Side-chain edits to a minibinder against a universal stress protein

The target was a universal stress protein from the Rhizobium/Agrobacterium group, or possibly one domain of it. The site on it combined a helix face, a strand and neighbouring loops, with nonpolar side chains lying among charged ones.

Target sequence: MYRTIICGIGMGPRQTASRLLRRAVALMDEGGSIVVMHVIENIPRRHLTELPEEFETTAIVDAERKLASLCKELGIPAMIEVRIGVAASLLVSVAREKSADLILVSSHVTDITDYVFSSIVDKVVRHAGCSVLIDRRPDHPWEGSASPAEDAAVF

Starting binder, 88 residues: MARRRRSRRSEEERRRLRRYFERFSEEVFRKIDKIPLTREEKEYFRYLREEYKRVRDMDDEFDMYNYMYWLRAFRNYVKQQAERRRRQ

Folding the sequences together gives this model.
């Protein structure tokens, strides 16, 4: 069991995030803590400097609100960390800062015969100073999503 | 060089994601169209509409999710700014 778990929530469907968070709860020691972390990267253009700094702040606050809403819906108490930067580097550095003993991330690769990992997951595994668990979703693809509206993705 | 990811399941997932991406983006575009924008905001929105076409054609999962994230963030930002201007 683990005392401090970093749960890295990336882009993707709510189902993947919910599954990862439930896994974190199942692996947590009594009195342990979960840090739900999302990294905002790939800001589209340096022309973002032409919009006020408030645009980036709005993106951070919105992501924090969506993660808080997800955690509340699942009944999972967690600290929320949203950062702007390079996802793999920040996941590793926040895990070190928090003295985490587990980093939980998911992979979007669904074909069991295809061992391709995402670039972020690969770098986290290579550089983490603690255990890393890669949660692979089952072979239940996106067919369950009926609406393009607000529920297909966390963000 | 033009080698594809091997999985048939991965290809089906990308097609479904593209349909979702298009519906989500078009809905958000319609919402932004109803918001009074400054000149700078209109210029950035024009950029986002052009970027939409590139992301759709690239057929990359991460790029599509990342684009949808920033498009939604932009809509929330301009909505807040328009509300603040109305209250002055």
């Amino acid at each position: 069991m683990y005392r401090t778990i970093i749960c890295g929530i990336g882009m993707g469907p709510r189902q993947t995030a919910s599954r990862l968070l439930r896994r974190a709860v199942a692996l947590m020691d009594e009195g342990g803590s979960i840090v739900v972390m999302h990294v905002i990267e790939n800001i589209p253009r340096r022309h973002l400097t032409e919009l006020p700094e408030e645009f980036e702040t709005t993106a951070i606050v919105d992501a924090e609100r969506k993660l808080a809403s997800l955690c509340k819906e699942l009944g999972i108490p967690a600290m929320i960390e949203v950062r702007i930067g390079v996802a793999a580097s920040l996941l590793v550095s926040v895990a070190r800062e928090k003295s985490a003993d587990l980093i939980l991330v998911s992979s979007h690769v669904t074909d069991i015969t295809d061992y391709v990992f995402s670039s972020i997951v690969d770098k986290v595994v290579r550089h983490a100073g603690c255990s890393v668990l890669i949660d692979r979703r089952p072979d239940h693809p996106w067919e369950g999503s009926a609406s393009p509206a607000e529920d297909a993705a966390v963000f | 060089m033009a080698r594809r990811r091997r999985s048939r399941r991965s290809e089906e997932e990308r097609r479904r994601l593209r349909r979702y991406f298009e519906r989500f983006s078009e809905e958000v575009f319609r919402k932004i169209d109803k918001i009074p924008l400054t000149r700078e905001e209109k210029e950035y929105f024009r950029y986002l509409r052009e970027e939409y076409k590139r992301v759709r054609d690239m057929d990359d999962e991460f790029d599509m999710y990342n684009y949808m994230y920033w498009l939604r963030a932009f809509r929330n930002y301009v909505k807040q700014q328009a509300e603040r201007r109305r209250r002055q």

All structures and outcomes described here were computed predictions of the interface, and none was measured in a laboratory.

In the starting model, the binder's third helix lay against target Ile40, the loop around Pro44 and the helix bearing Glu54, Phe55, Ala59 and Asp62. The binder's first two helices made fewer contacts. Each step made one edit to the template, meaning the best design up to that point, and was judged against it.

1. Introduced into the binder, Y65D gave an improved predicted affinity. Tyr65, in the third helix, had rested against target Met11, Gly12 and Ala153, whereas the small, charged aspartate only grazed Met11. The binder shifted, bringing its Glu40 against target Pro52 and forming hydrogen bonds to the target backbone at Glu53 and Pro44, while its Glu13 lost a salt bridge to target Arg137. The benefit may have come from this repositioning more than from any contact of the aspartate. Y65D was carried forward.

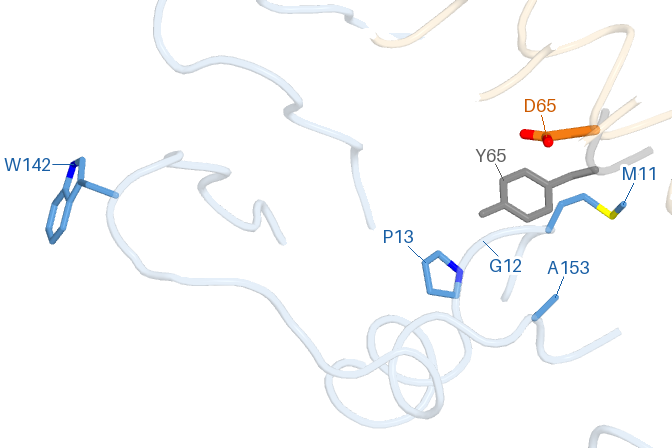
Y65D, with the old side chain in gray, the new one in orange, and target residues including Met11, Gly12 and Ala153 in blue. Throughout, dashed lines are the polar contacts of just the one model drawn; a bond that most other predictions lack is treated as absent in the text.

2. When Q80R was applied, modelled binding persisted essentially unchanged. In the third helix, the glutamine's hydrogen bond to target Asp62 became a salt bridge with the same residue. Pairing charges costs hydration and side-chain freedom, which may have offset the attraction. The template kept Gln80.

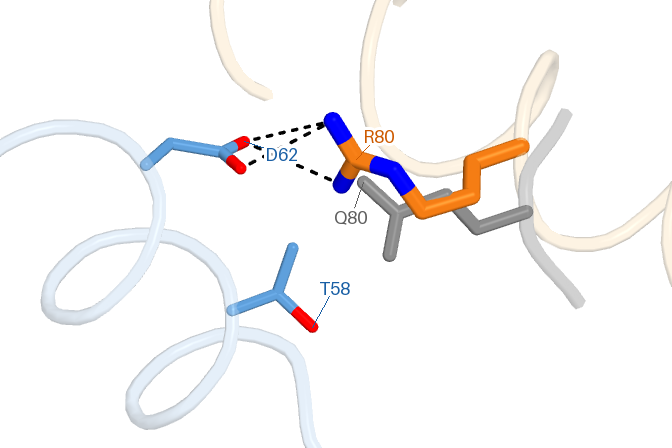
Q80R beside target Thr58 and Asp62.

3. When the binder took on W70F, the predicted result was a large loss of binding. Trp70, in the third helix, had nestled among target Ile40, Asn42, Ile43, Pro44, Phe55 and Ala59, with hydrogen bonds to the backbone of Glu41 and Asn42. The variant could not be placed reliably on the target. Phenylalanine is smaller and lacks the indole NH, so both filling and hydrogen bonding probably suffered. Trp70 stayed.

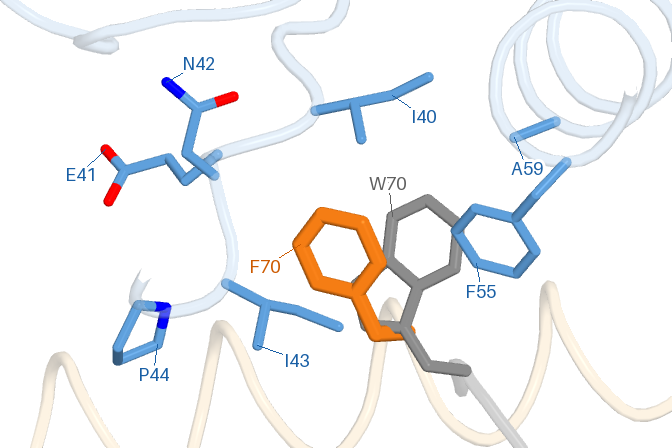
W70F with target Ile40 through Pro44, Phe55 and Ala59.

4. For the Y77R variant, binding was expected to be far weaker than the template's. Tyr77, further along the third helix, had covered target Pro52, Glu53, Phe55 and Thr58 and hydrogen-bonded to the Glu53 backbone. No dependable arrangement of the complex emerged with arginine. Despite the acidic residues nearby, a flexible cation was apparently a poor substitute for a flat ring, and the edit was dropped.

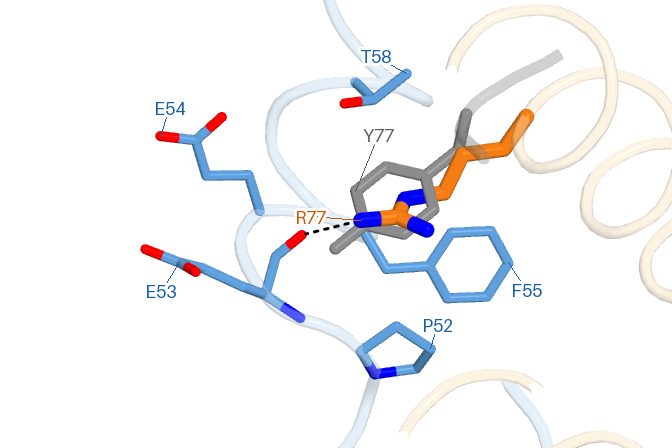
Y77R with target Pro52 through Phe55 and Thr58.

5. The R72P edit compromised the computed affinity. Binder Arg72 had hydrogen-bonded to the backbone of the target's terminal Phe155, and proline leaned against that residue instead. The binder moved, gaining contacts with target Trp142 and Ser147 but losing those acquired in step 1, and its Arg54 approached the like-charged target Arg46. Proline lacks the amide hydrogen that a helix relies on and may have distorted the third helix. The edit was not kept.

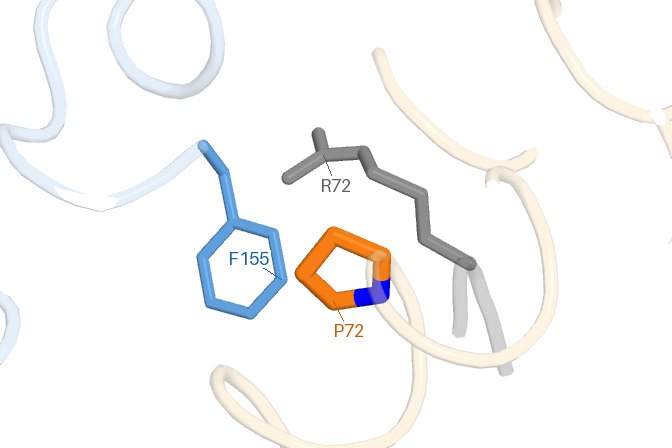
R72P beside target Phe155.

6. With F24Q applied, binding was predicted to strengthen. Neither phenylalanine nor glutamine at this first-helix position touched the target consistently. The binder shifted so that its Tyr44 and Tyr47 met target Thr49, although its Glu40 neared the like-charged target Glu50 and its Arg72 lost the hydrogen bond to Phe155. These mixed changes did not explain the gain, which was presumably indirect. F24Q joined Y65D in the template.

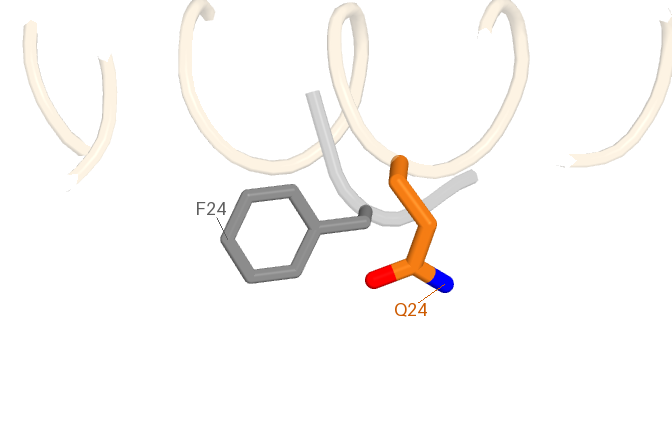
F24Q, with no target residue near enough to be drawn.

7. Placing Y69I in the binder resulted in a large loss of modelled binding. Tyr69, in the third helix, had touched target Met11, Ile40 and Phe155, but isoleucine reached only the first two. As the binder resettled, its Asn66 gained contacts with target Glu41, while its Tyr44 left target Pro44, Thr49 and Pro52 for Leu48. The shorter reach, the rearrangement or both could have been responsible. Tyr69 was retained.

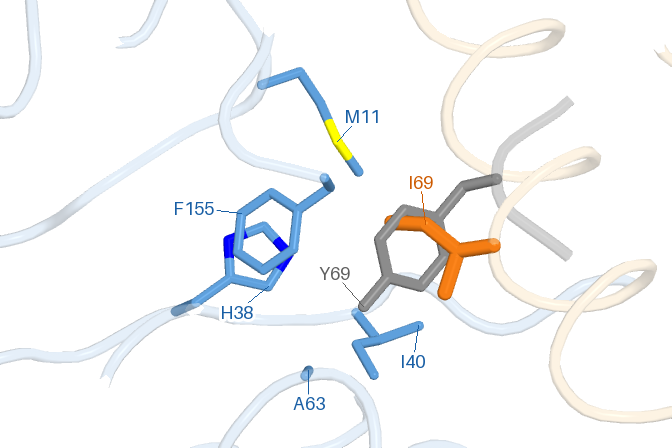
Y69I among target Met11, His38, Ile40, Ala63 and Phe155.

8. The Y47R variant was expected to bind far more weakly than the template. Tyr47, in the second helix, had lain along target Pro44, Arg45, Arg46 and Thr49, with a hydrogen bond to the Arg45 backbone. With arginine, the binder's position became uncertain. The edit removed a ring and set a positive charge beside two target arginines, plausibly causing repulsion. It was discarded.

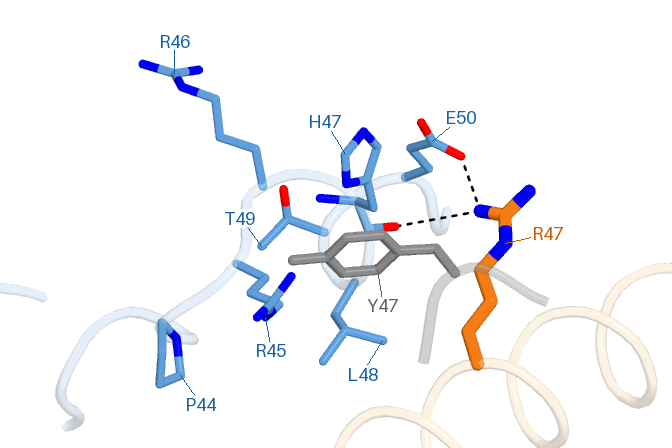
Y47R alongside the target stretch from Pro44 to Glu50.

9. Introduced at the same position, Y47K severely compromised the predicted affinity. The tyrosine's contacts with the target loop again gave way to a poorly defined complex. Because lysine and arginine are both positive and both lack the ring, the two steps could not separate repulsion from lost packing. Tyr47 remained.

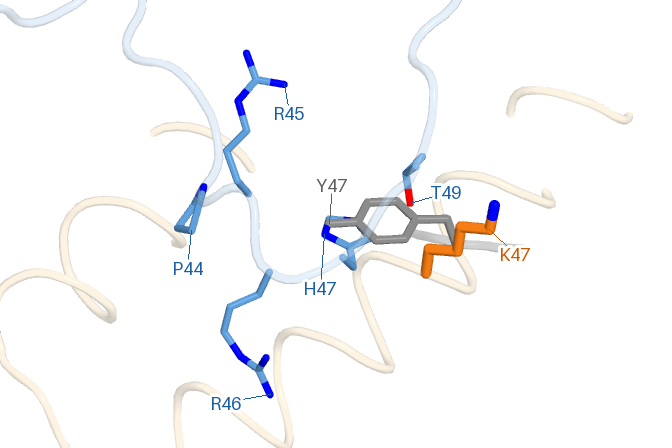
Y47K with target Pro44 through His47 and Thr49.

10. When Y44I was applied, computed binding strengthened. Tyr44, in the second helix, had contacted target Ile43, Thr49, Leu51, Pro52 and Phe55 and hydrogen-bonded to the Pro44 backbone. Isoleucine touched only Pro52. The binder moved, however, so that its Glu51 met target Ile43, its Asp65 met Met11 and its Asn66 bonded to the Glu41 backbone. Binder Glu40 also drew away from target Glu50, though Tyr47 gave up some loop contacts. A compact nonpolar side chain may have let the whole interface seat better. Y44I was carried forward.

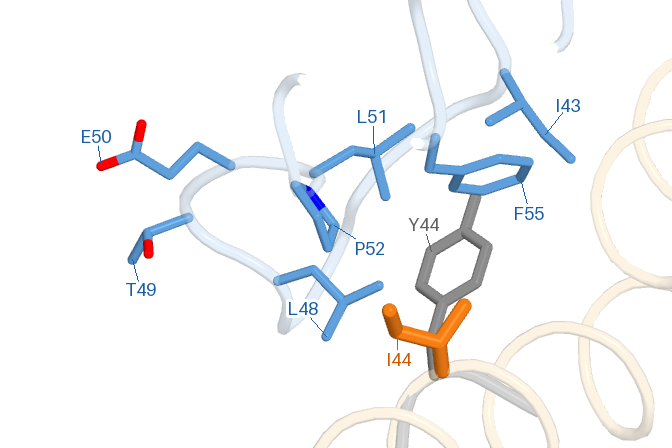
Y44I with target Ile43, Leu48 through Pro52, and Phe55.

11. Once the binder took on R54D, the predicted result was a loss of binding. Arg54, in the second helix, had only brushed target Pro44, while aspartate formed a salt bridge with target Arg46. This apparently favorable exchange did not account for the outcome, though aspartate's low helix propensity may have contributed. The template kept Arg54.

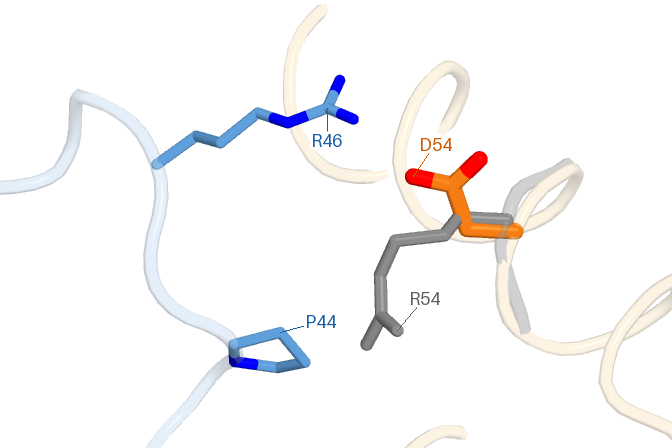
R54D near target Pro44 and Arg46.

12. For the R72E variant, expected binding was on par with the template's. Arg72 no longer had a stable target contact, and glutamate made none either. Elsewhere, binder Glu51 traded target Ile43 for Pro44. Tolerance of a reversed charge suggested that proline's earlier penalty arose from the backbone, although the templates differed. The edit was not adopted.

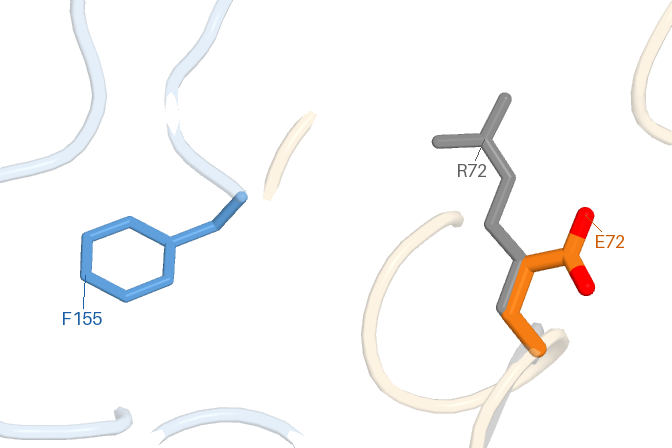
R72E with target Phe155.

13. Introduced into the template that now carried Y44I, Y69I left the predicted affinity about the same. Here Tyr69 had contacted target Ile40, Ala59, Ala63 and Phe155, hydrogen-bonding to the backbone of both alanines. Isoleucine lost the alanines but held Ile40 and Phe155 and added Met11, while a shift brought binder Trp70 against target Glu56 and binder Ala73 against Thr58. Keeping Phe155 may explain the contrast with step 7, and the cost of the edit evidently depended on its background. Tyr69 stayed.

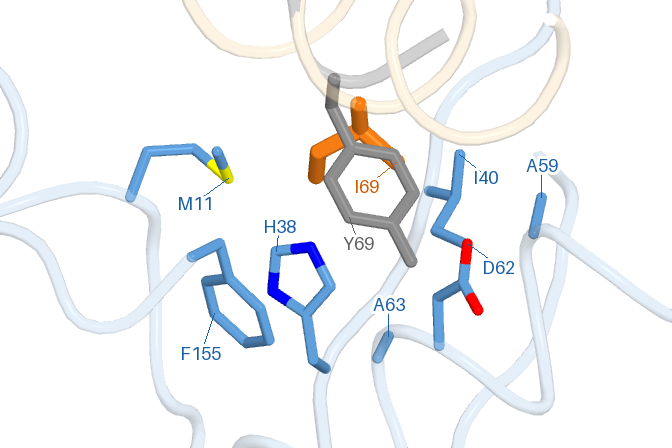
Y69I with target residues including Met11, Ile40, Ala59, Ala63 and Phe155.

14. With A73S applied, binding was predicted to remain much as before. Alanine and serine at this third-helix position both sat against target Ala59. Serine seemed small enough to fit, but its hydroxyl gained no hydrogen bond to the target. The template kept Ala73.

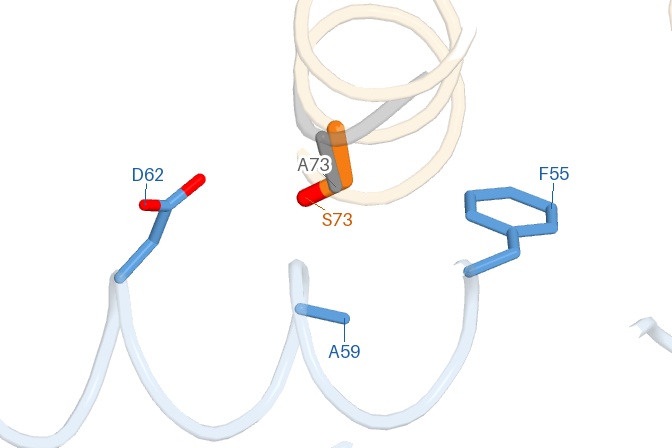
A73S near target Phe55, Ala59 and Asp62.

15. Giving the binder Y69D resulted in a loss of modelled binding. Aspartate touched target Met11 and hydrogen-bonded to His38, but surrendered the tyrosine's contacts with Ile40, Ala59, Ala63 and Phe155. The binder shifted and made contacts elsewhere, including one between its Phe62 and target Ile120, without making up the difference. A short, charged side chain probably suited this largely nonpolar patch poorly, and the edit was dropped.

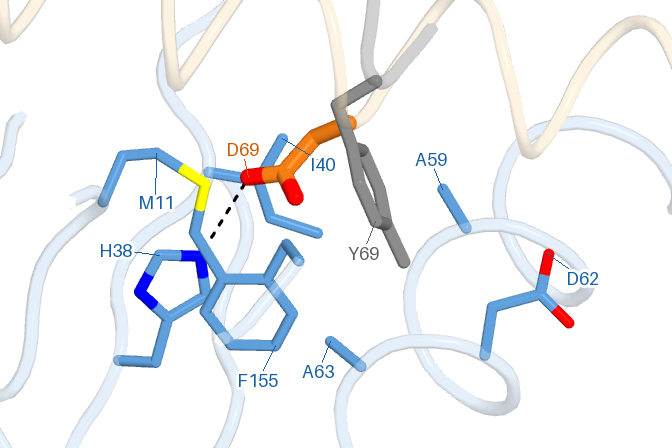
Y69D with target residues including Met11, His38, Ile40 and Phe155.

16. For the I44V variant, binding was expected to be far weaker than the template's. Binder Ile44 had rested on target Pro52, and with valine no reliable placement was found. Valine is only one carbon smaller and may have fallen short of the proline, which both tyrosine and isoleucine reached, although that single contact hardly explained so large an effect. Ile44 was retained.

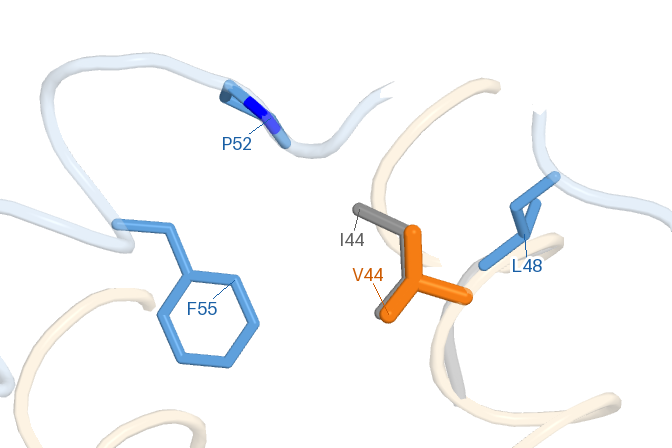
I44V laid onto the template's pose, with target Leu48, Pro52 and Phe55.

The best design overall was that of step 10, carrying F24Q, Y44I and Y65D. It was predicted to bind far better than the starting binder, and its interface was modelled with confidence.

Final sequence: MARRRRSRRSEEERRRLRRYFERQSEEVFRKIDKIPLTREEKEIFRYLREEYKRVRDMDDEFDMDNYMYWLRAFRNYVKQQAERRRRQ

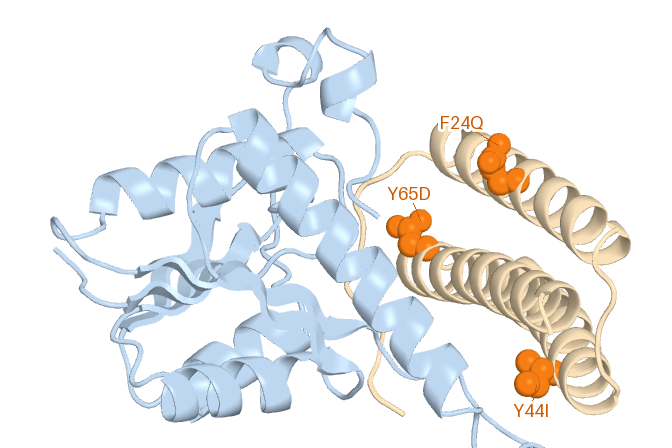
The whole final complex, with the target in pale blue, the binder in pale orange and the side chains that differ from the start as orange spheres.

For this target, the predictions favored large aromatic side chains on the binder's third helix: Trp70 among target Ile40, Ile43, Leu51, Phe55, Ala59 and Ile84, and Tyr77 across target Pro52, Glu54, Phe55 and Thr58. Binder position 69 did best reaching target Ile40 and Phe155, with tyrosine more dependable than isoleucine, and position 73 accepted either small residue tested. Alongside this core, binder Asn66 bonded to the target Glu41 backbone, Asn76 to target Asp62, and Gln81 and Arg84 to target Glu54, though none of the four was edited.

The predictions also favored tyrosine at binder position 47, isoleucine at 44, and aspartate and glutamine over the original rings at 65 and 24. They disfavored shrinking Trp70 or Ile44, positive residues at 47 or 77, aspartate at 54 or 69, and proline at 72. New salt bridges at 54 and 80 brought no predicted gain, suggesting that nonpolar fit mattered more at this site than added charge pairs.